# Editing a minibinder against a Streptomyces RNase A-like protein

The surface this binder covers runs from a helical patch of aromatic, polar and positively charged side chains, across an arginine on a strand, to neighbouring loops. It belongs to an RNase A-like domain-containing protein from Streptomyces, and the sequence may be just one domain of it.

Target: MTAGNAFPGVAHTLDEHVGISDARAIELAGRKSSGRNSVFVDHSTAQQVADYAVAFNKTRIKNWLRGSQQQLPFSGRFGANTSLGNTFYADGTRVATGNGYFIQLTRAKGHPGGFYISTLYPK

Starting binder, 94 residues: MTPQEKGDELFRFAVAKVKAAEEEAEKELSGEELERLFPESDVLQEFLGDLADAVAQGRVPDPEAEKHLFDGFSERVRAVLDAFIERYGEVLAQ

In silico complex, binder last:
């Protein structure tokens, strides 16, 4: 699955969660109502989680594609006892995540498979 | 097996069993029925993941102590839990 932008504004999630500096992640955390922003340890990890999440959840995704809802959010785990990244807080605190992830798919006519990943982050 | 290897095996087993159960459900259930199954699958996956993590860390939790939390879940989900508990005992004996 792609780590790049498919549509302006919708693909910005990868710009917030992959390959950004600690300082940028802290700044983003300060802008969010949650007060936090998580980042994958690296692009390779983010790509593996994306590929895994789509492959493992094939039944859920097929069922969603037959319906009409624009977005499909869900969570899962990748590996056992594995940190996928770090959560940054507005005060500069950094805490290693566990092996959980959050993913959101968005319908996209003309895109391979009929959707793209609009949100993906470790948690 | 090291604790981490035991945890990895349990995670792989859980993934395989959940995926197989969902694929079988897809053959028999309507889309609406599947939508009701997914929340149960999610709760189960969190429980199994917690067990796999604990084992990877060298702990030995007892899933039988919490099995009753699934009494109201569908038979498909309870069957996966039963299969996992059996595999759990086998892996921990290694």

On the target, the helical patch includes Y52, F56, T59, R60, K62 and N63, the strand carries R77, and the loops supply F78, G79, A80, N81 and N99. The binder meets them with its first two helices. Each step edits the binder, starting from the best design so far, and is compared with that design. All structures and binding outcomes here are computed, not measured.

Step 1. For Q4->R, E26->D and F38->L together, predicted affinity is severely compromised. In helix 1, R4 trades hydrogen bonds with target A80 and N81 for one with T82. D26 keeps the salt bridge to target K62 and adds R66, but loses the hydrogen bond to T59. In helix 2, L38 touches target R60 but no longer T59, and binder A56 leaves target N81. The blame cannot be assigned to one edit, and the starting design stays.

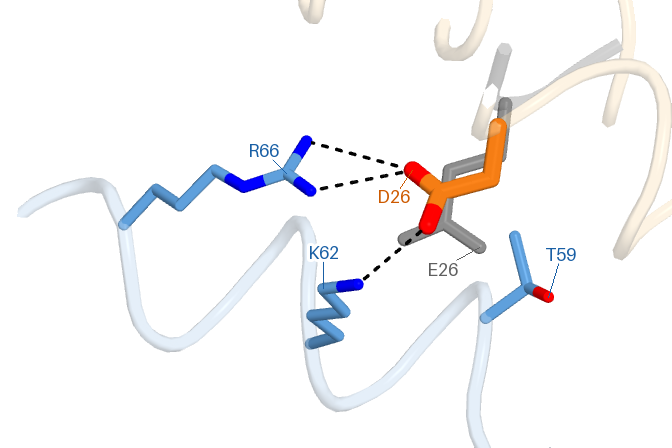
E26->D with target T59, K62 and R66; in close-ups the old side chain is gray, the new one orange and target residues blue. Throughout, dashed lines are the polar contacts of just the one model drawn; the description keeps to bonds found in a majority of the models.

Step 2. For predicted binding, the combination of V18->K, F38->T and A52->S is very harmful. V18 lay against target F56 and F38 against T59 and R60, while A52 only grazed A80. The variant cannot be placed reliably on the target. Making nonpolar contact residues polar plausibly weakens the interface, and the edits are dropped.

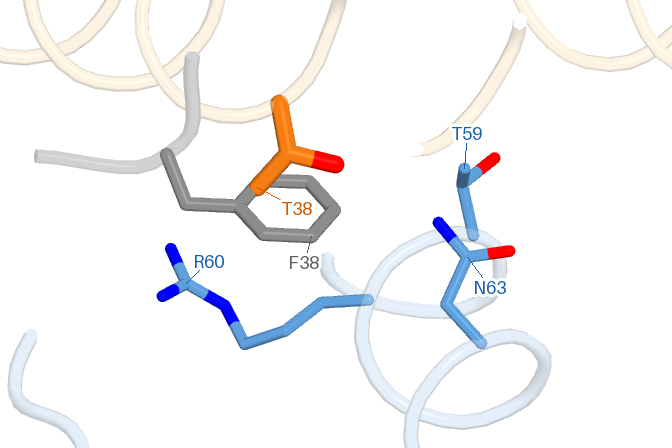
F38->T with target T59, R60 and N63.

Step 3. The variant with K19->G, A56->I and Q57->R behaves in the model as a much poorer binder. K19 rested on target F56, and A56 and Q57 on N81. Now the binder shifts: G19 just brushes target R60, I56 just brushes R66, and R57 finds no lasting partner. Binder Q4, F11 and V18 also lose their hold on target A80, F78 and F56, respectively. Nothing is kept.

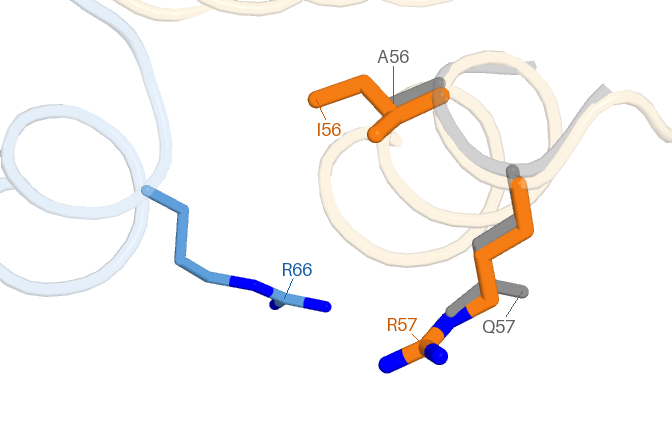
A56->I and Q57->R with target R66, the old binder laid onto the new pose.

Step 4. Taken together, E23->D, E26->Q and D42->M are expected to make binding far weaker, with no dependable placement on the target. E23 only skimmed target T59, but E26 and D42 formed salt bridges with K62 and R60. Neutral replacements cannot pair those charges, a likely cost. The set is discarded.

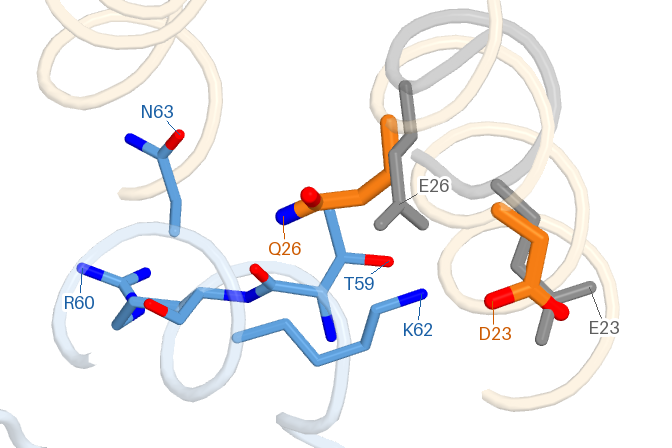
E26->Q and E23->D with target T59, R60, K62 and N63, the variant laid onto the earlier design's pose.

Step 5. So here is the result for F38->G: predicted binding is far worse, and the binding position becomes uncertain. This lone edit removes the ring that covered target T59 and R60. Glycine probably leaves a gap and may loosen helix 2 as well. F38 stays, and its loss may also have contributed to steps 1 and 2.

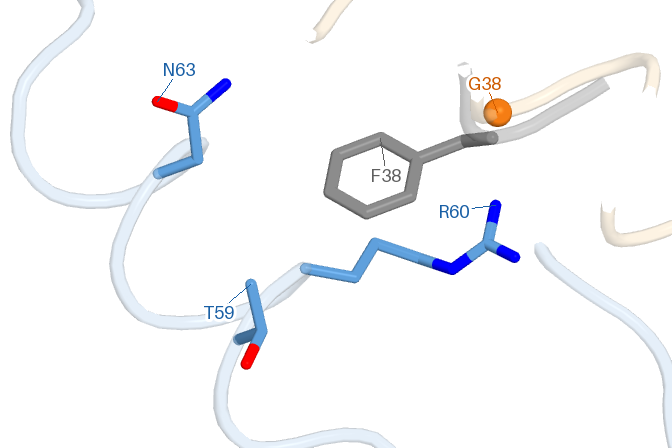
F38->G with target T59, R60 and N63, the variant laid onto the earlier design's pose.

Step 6. Next comes G49->V, and predicted binding worsens. G49, in helix 2, hardly reached target R77, whereas valine presses against it. More contact need not help: the branched side chain may crowd an arginine that pairs with binder E46, D50 and D53. Glycine is retained.

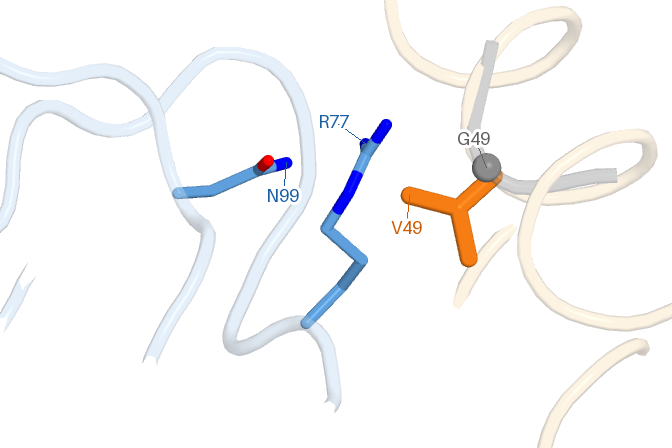
G49->V with target R77 and N99.

Step 7. For F11->N, predicted affinity falls sharply. The helix 1 phenylalanine nestled against target Y52, R77, F78 and G79, and with asparagine no trustworthy complex emerges. A small polar amide presumably cannot replace that broad nonpolar surface, so F11 remains.

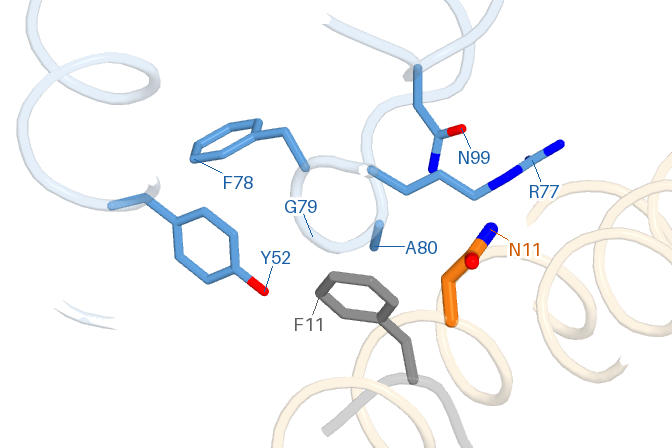
F11->N with target Y52, R77, F78, G79, A80 and N99.

Step 8. For modelled binding, V15->P is harmful. Valine sat against target F56, while proline merely grazes Y52. Binder F11 gains contact with target A80 and F38 with N63, but A56 loses N81. Proline lacks the backbone NH that a helix needs, so it may distort helix 1 besides giving up F56. V15 stays.

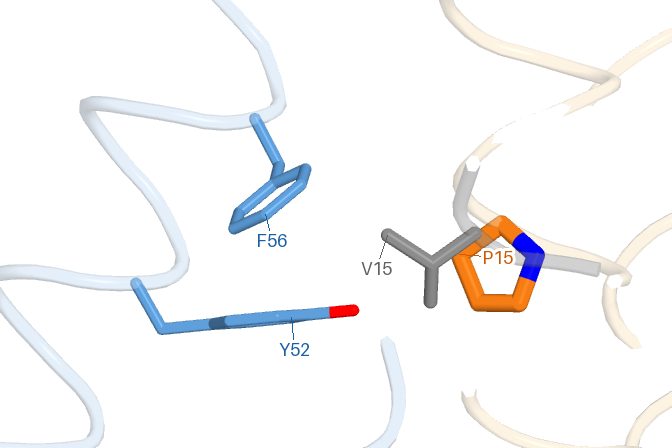
V15->P with target Y52 and F56.

Step 9. The variant with V15->W, E22->N and A56->I is predicted to be a far weaker binder, without a reliable bound position. The original residues touched target F56, T59 and N81, respectively. Tryptophan and isoleucine may be too bulky for those spots, though neither is tested alone. The starting design stands.

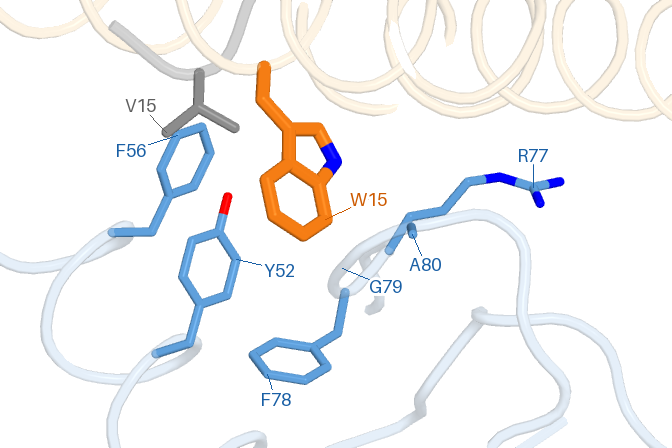
V15->W with target Y52, F56, R77, F78, G79 and A80.

Step 10. Taken alone, E22->Q is predicted to tighten binding. Glutamate lay against target T59 with no salt bridge, and glutamine only lightly touches F56 and T59. The contacts do not explain the gain, though shedding an unpaired charge at the interface could help. Q22 is carried forward in the new best design so far.

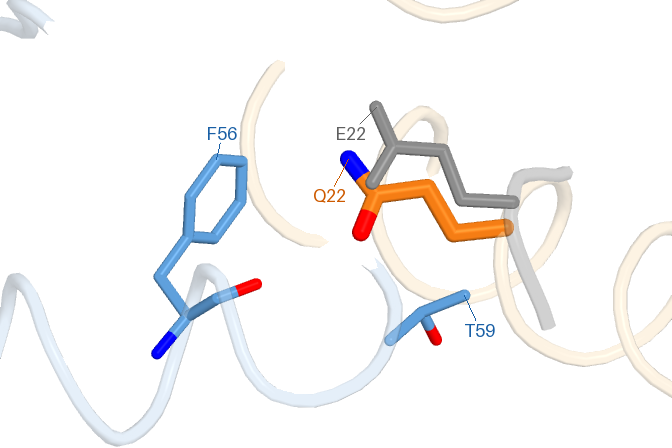
E22->Q with target F56 and T59.

Step 11. Here is how L34->K, E35->R and Q45->Y fare: predicted binding is much worse, and the model cannot settle on a placement. In helix 2, L34 leaned on target N63, E35 hydrogen-bonded to it, and Q45 touched F56. Added positive charge may be repelled by target R60 and K62, or tyrosine may crowd F56. None is adopted.

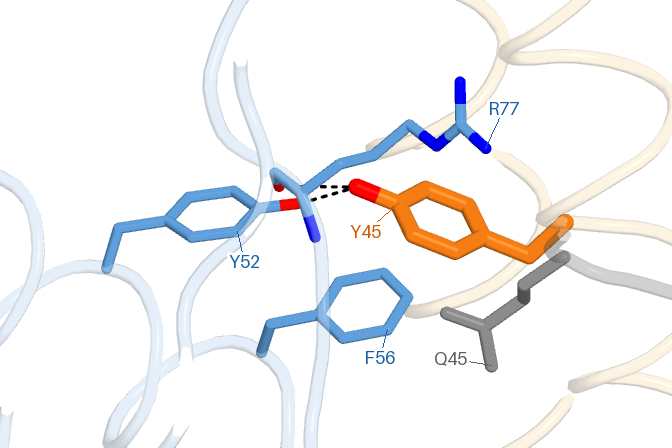
Q45->Y with target Y52, F56 and R77.

Step 12. With L34->I, Q45->K and D53->E, predicted binding worsens greatly and the bound arrangement is unclear. L34 and Q45 touched target N63 and F56. D53 formed a salt bridge with target R77 and hydrogen bonds with N99 and the N81 backbone. A longer acid may not fit that network, but the other edits could equally be responsible. All are dropped.

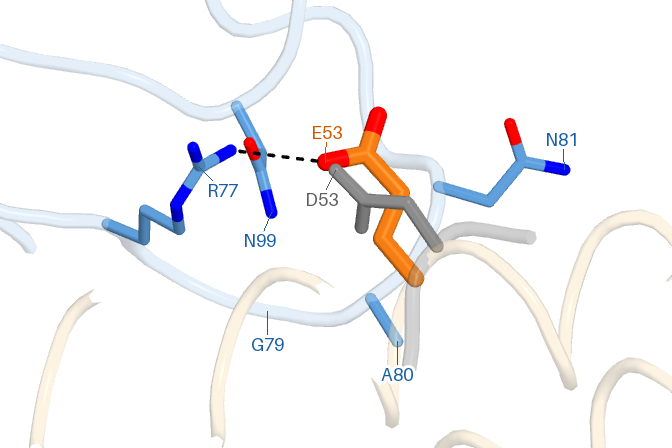
D53->E with target R77, G79, A80, N81 and N99.

Step 13. For Q4->R, E26->Q and D50->M, predicted affinity is heavily compromised, leaving no credible placement. Q4 hydrogen-bonded to target A80 and N81, while E26 and D50 paired with K62 and R77. As in step 4, the loss of acids facing basic residues is a plausible cause. The best design so far is unchanged.

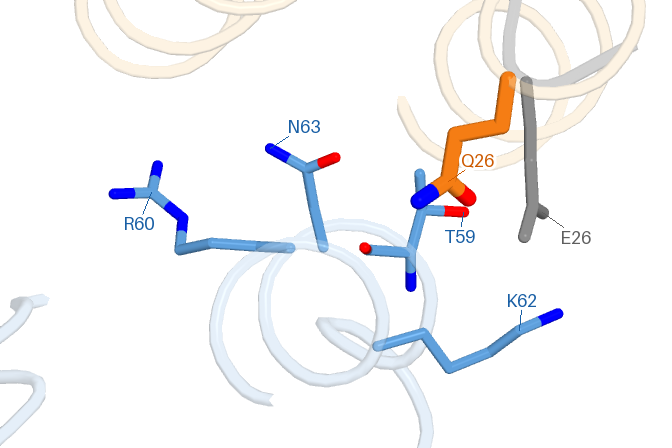
E26->Q with target T59, R60, K62 and N63, the variant laid onto the earlier design's pose.

Step 14. For predicted binding, the set D8->E, F11->Y and E46->D is very damaging, and the complex is poorly defined. D8 scarcely met target A80, F11 lay against R77, F78 and G79, and E46 paired with R77. Even conservative edits alter fit: tyrosine's hydroxyl may lack room, or aspartate may fall short. These are set aside.

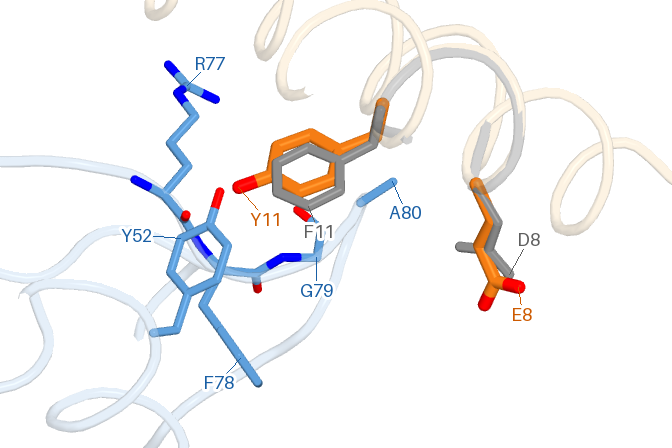
F11->Y and D8->E with target Y52, R77, F78, G79 and A80, the variant laid onto the earlier design's pose.

Step 15. Variant G49->V, now made alongside Q22, behaves as a far poorer binder in the prediction. Valine again turns a glancing contact with target R77 into a close one. A loss in both backgrounds supports the idea that R77 needs room here, and G49 stays.

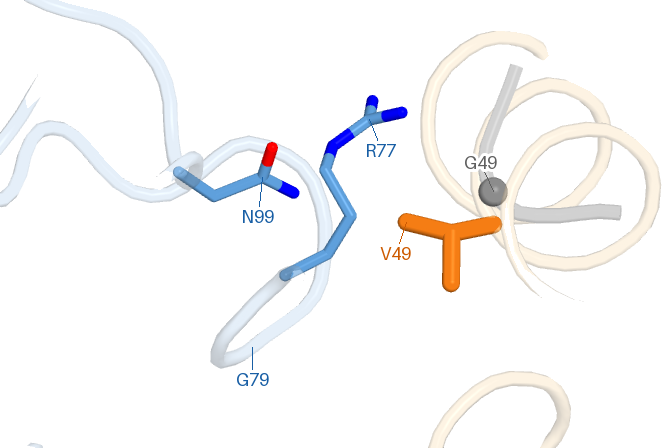
G49->V with target R77, G79 and N99.

Step 16. Taken together, Q22->Y, A56->I and Q57->T are expected to weaken binding greatly, and no placement is convincing. Q22 brushed target F56 and T59, A56 touched N81, and Q57 hydrogen-bonded to N81. Every variant with I56 has fared badly, hinting that bulk is unwelcome there, although other edits always accompany it. None is retained.

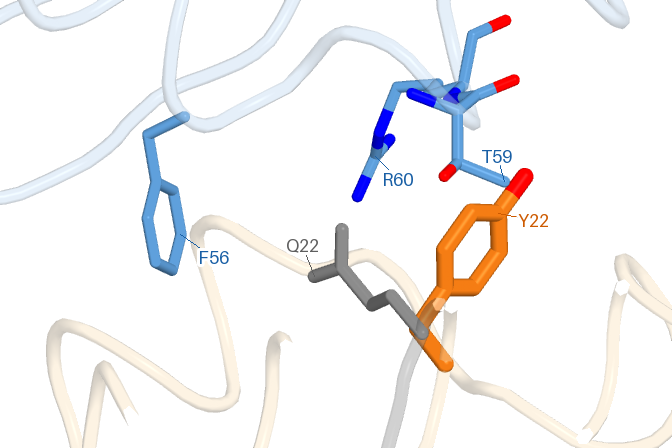
Q22->Y with target F56, T59 and R60.

Step 17. So here is the result for K19->E, E26->D and Q45->N: predicted binding is better. E19 and N45 touch target F56, as their predecessors did. D26 gives up the hydrogen bond to target T59 but still touches it and pairs with K62. These contacts offer no clear explanation, though swapping lysine for glutamate may suit a basic surface. E26->D also appeared in step 1, a reminder that a group's outcome cannot be pinned on one member. All three edits enter the best design so far.

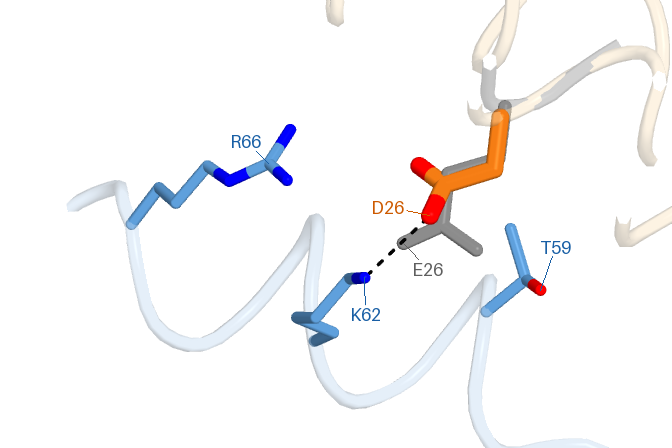
E26->D with target T59, K62 and R66.

Step 18. With F11->W, D42->I and D53->P, modelled binding worsens sharply. W11 extends from target F78 and G79 to Y52 and R77, and binder N45 and E46 gain contacts with R77. However, I42 loses the salt bridge to target R60, and P53 rests on A80 in place of bonding to R77, N81 and N99. Binder Q4, E19 and L34 also lose contacts with target A80, F56 and N63, respectively. The lost polar bonds and a proline in helix 2 probably outweigh the additions, and the variant is dropped.

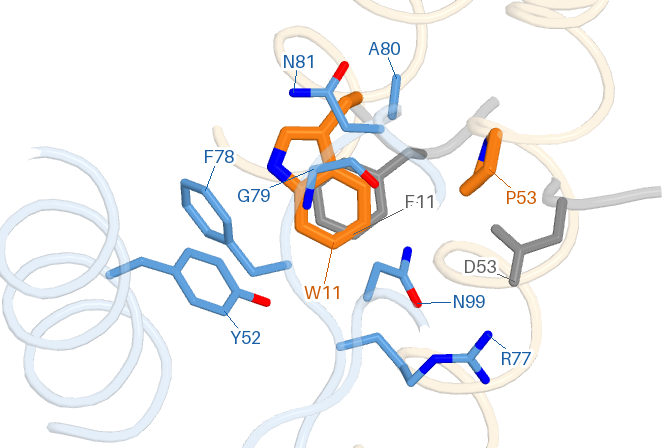
F11->W and D53->P with target Y52, R77, F78, G79, A80, N81 and N99.

Step 19. For E46->S, predicted affinity is essentially unaltered. The salt bridge to target R77 gives way to a hydrogen bond from the serine's backbone. That bond, or the nearby binder acids D50 and D53, may compensate. With no gain, E46 stays.

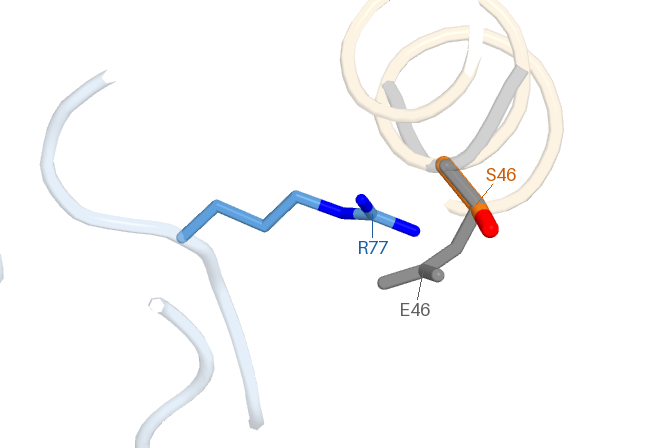
E46->S with target R77.

The best design overall comes from step 17. It carries K19->E, E22->Q, E26->D and Q45->N, and is predicted to bind far better than the starting design, with a confidently modelled interface.

Final binder: MTPQEKGDELFRFAVAKVEAAQEEADKELSGEELERLFPESDVLNEFLGDLADAVAQGRVPDPEAEKHLFDGFSERVRAVLDAFIERYGEVLAQ

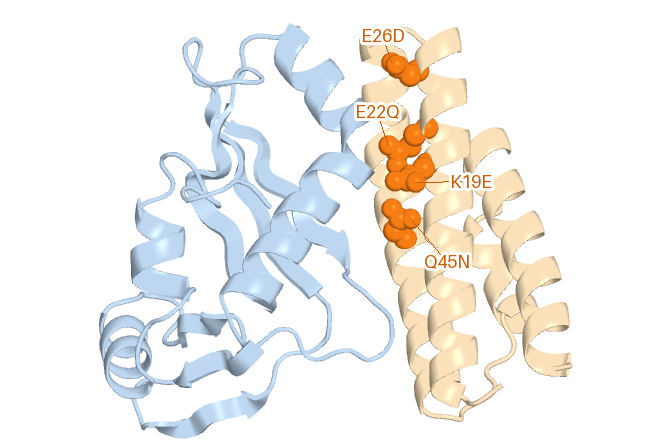
The final complex, target pale blue and binder pale orange, with side chains that differ from the start as orange spheres.

What does this target want from a binder? The predictions favor nonpolar contacts supported by well-placed acids. Single edits make the clearest case for binder F11 against target F78 and G79, F38 against T59, R60 and N63, and V15 against Y52 and F56. They also favor glycine over valine at binder position 49 and glutamine over glutamate at 22. Binder V18, E19 and N45 complete the cover of target F56.

In the final model, binder E23 pairs with target K58, D26 with K62, D42 with R60, and D50 and D53 with R77. Support for keeping these acids comes only from contacts and grouped edits, while the charge of binder E46 appears dispensable. At the edges, binder Q4, A56 and Q57 meet target N81, and G31, L34 and E35 meet N63. The predictions argue against replacing the phenylalanines with small residues, crowding target R77 or putting proline in the contact helices. More tentatively, they disfavor added positive charge, the removal of several salt bridges at once, and extra bulk at binder position 56.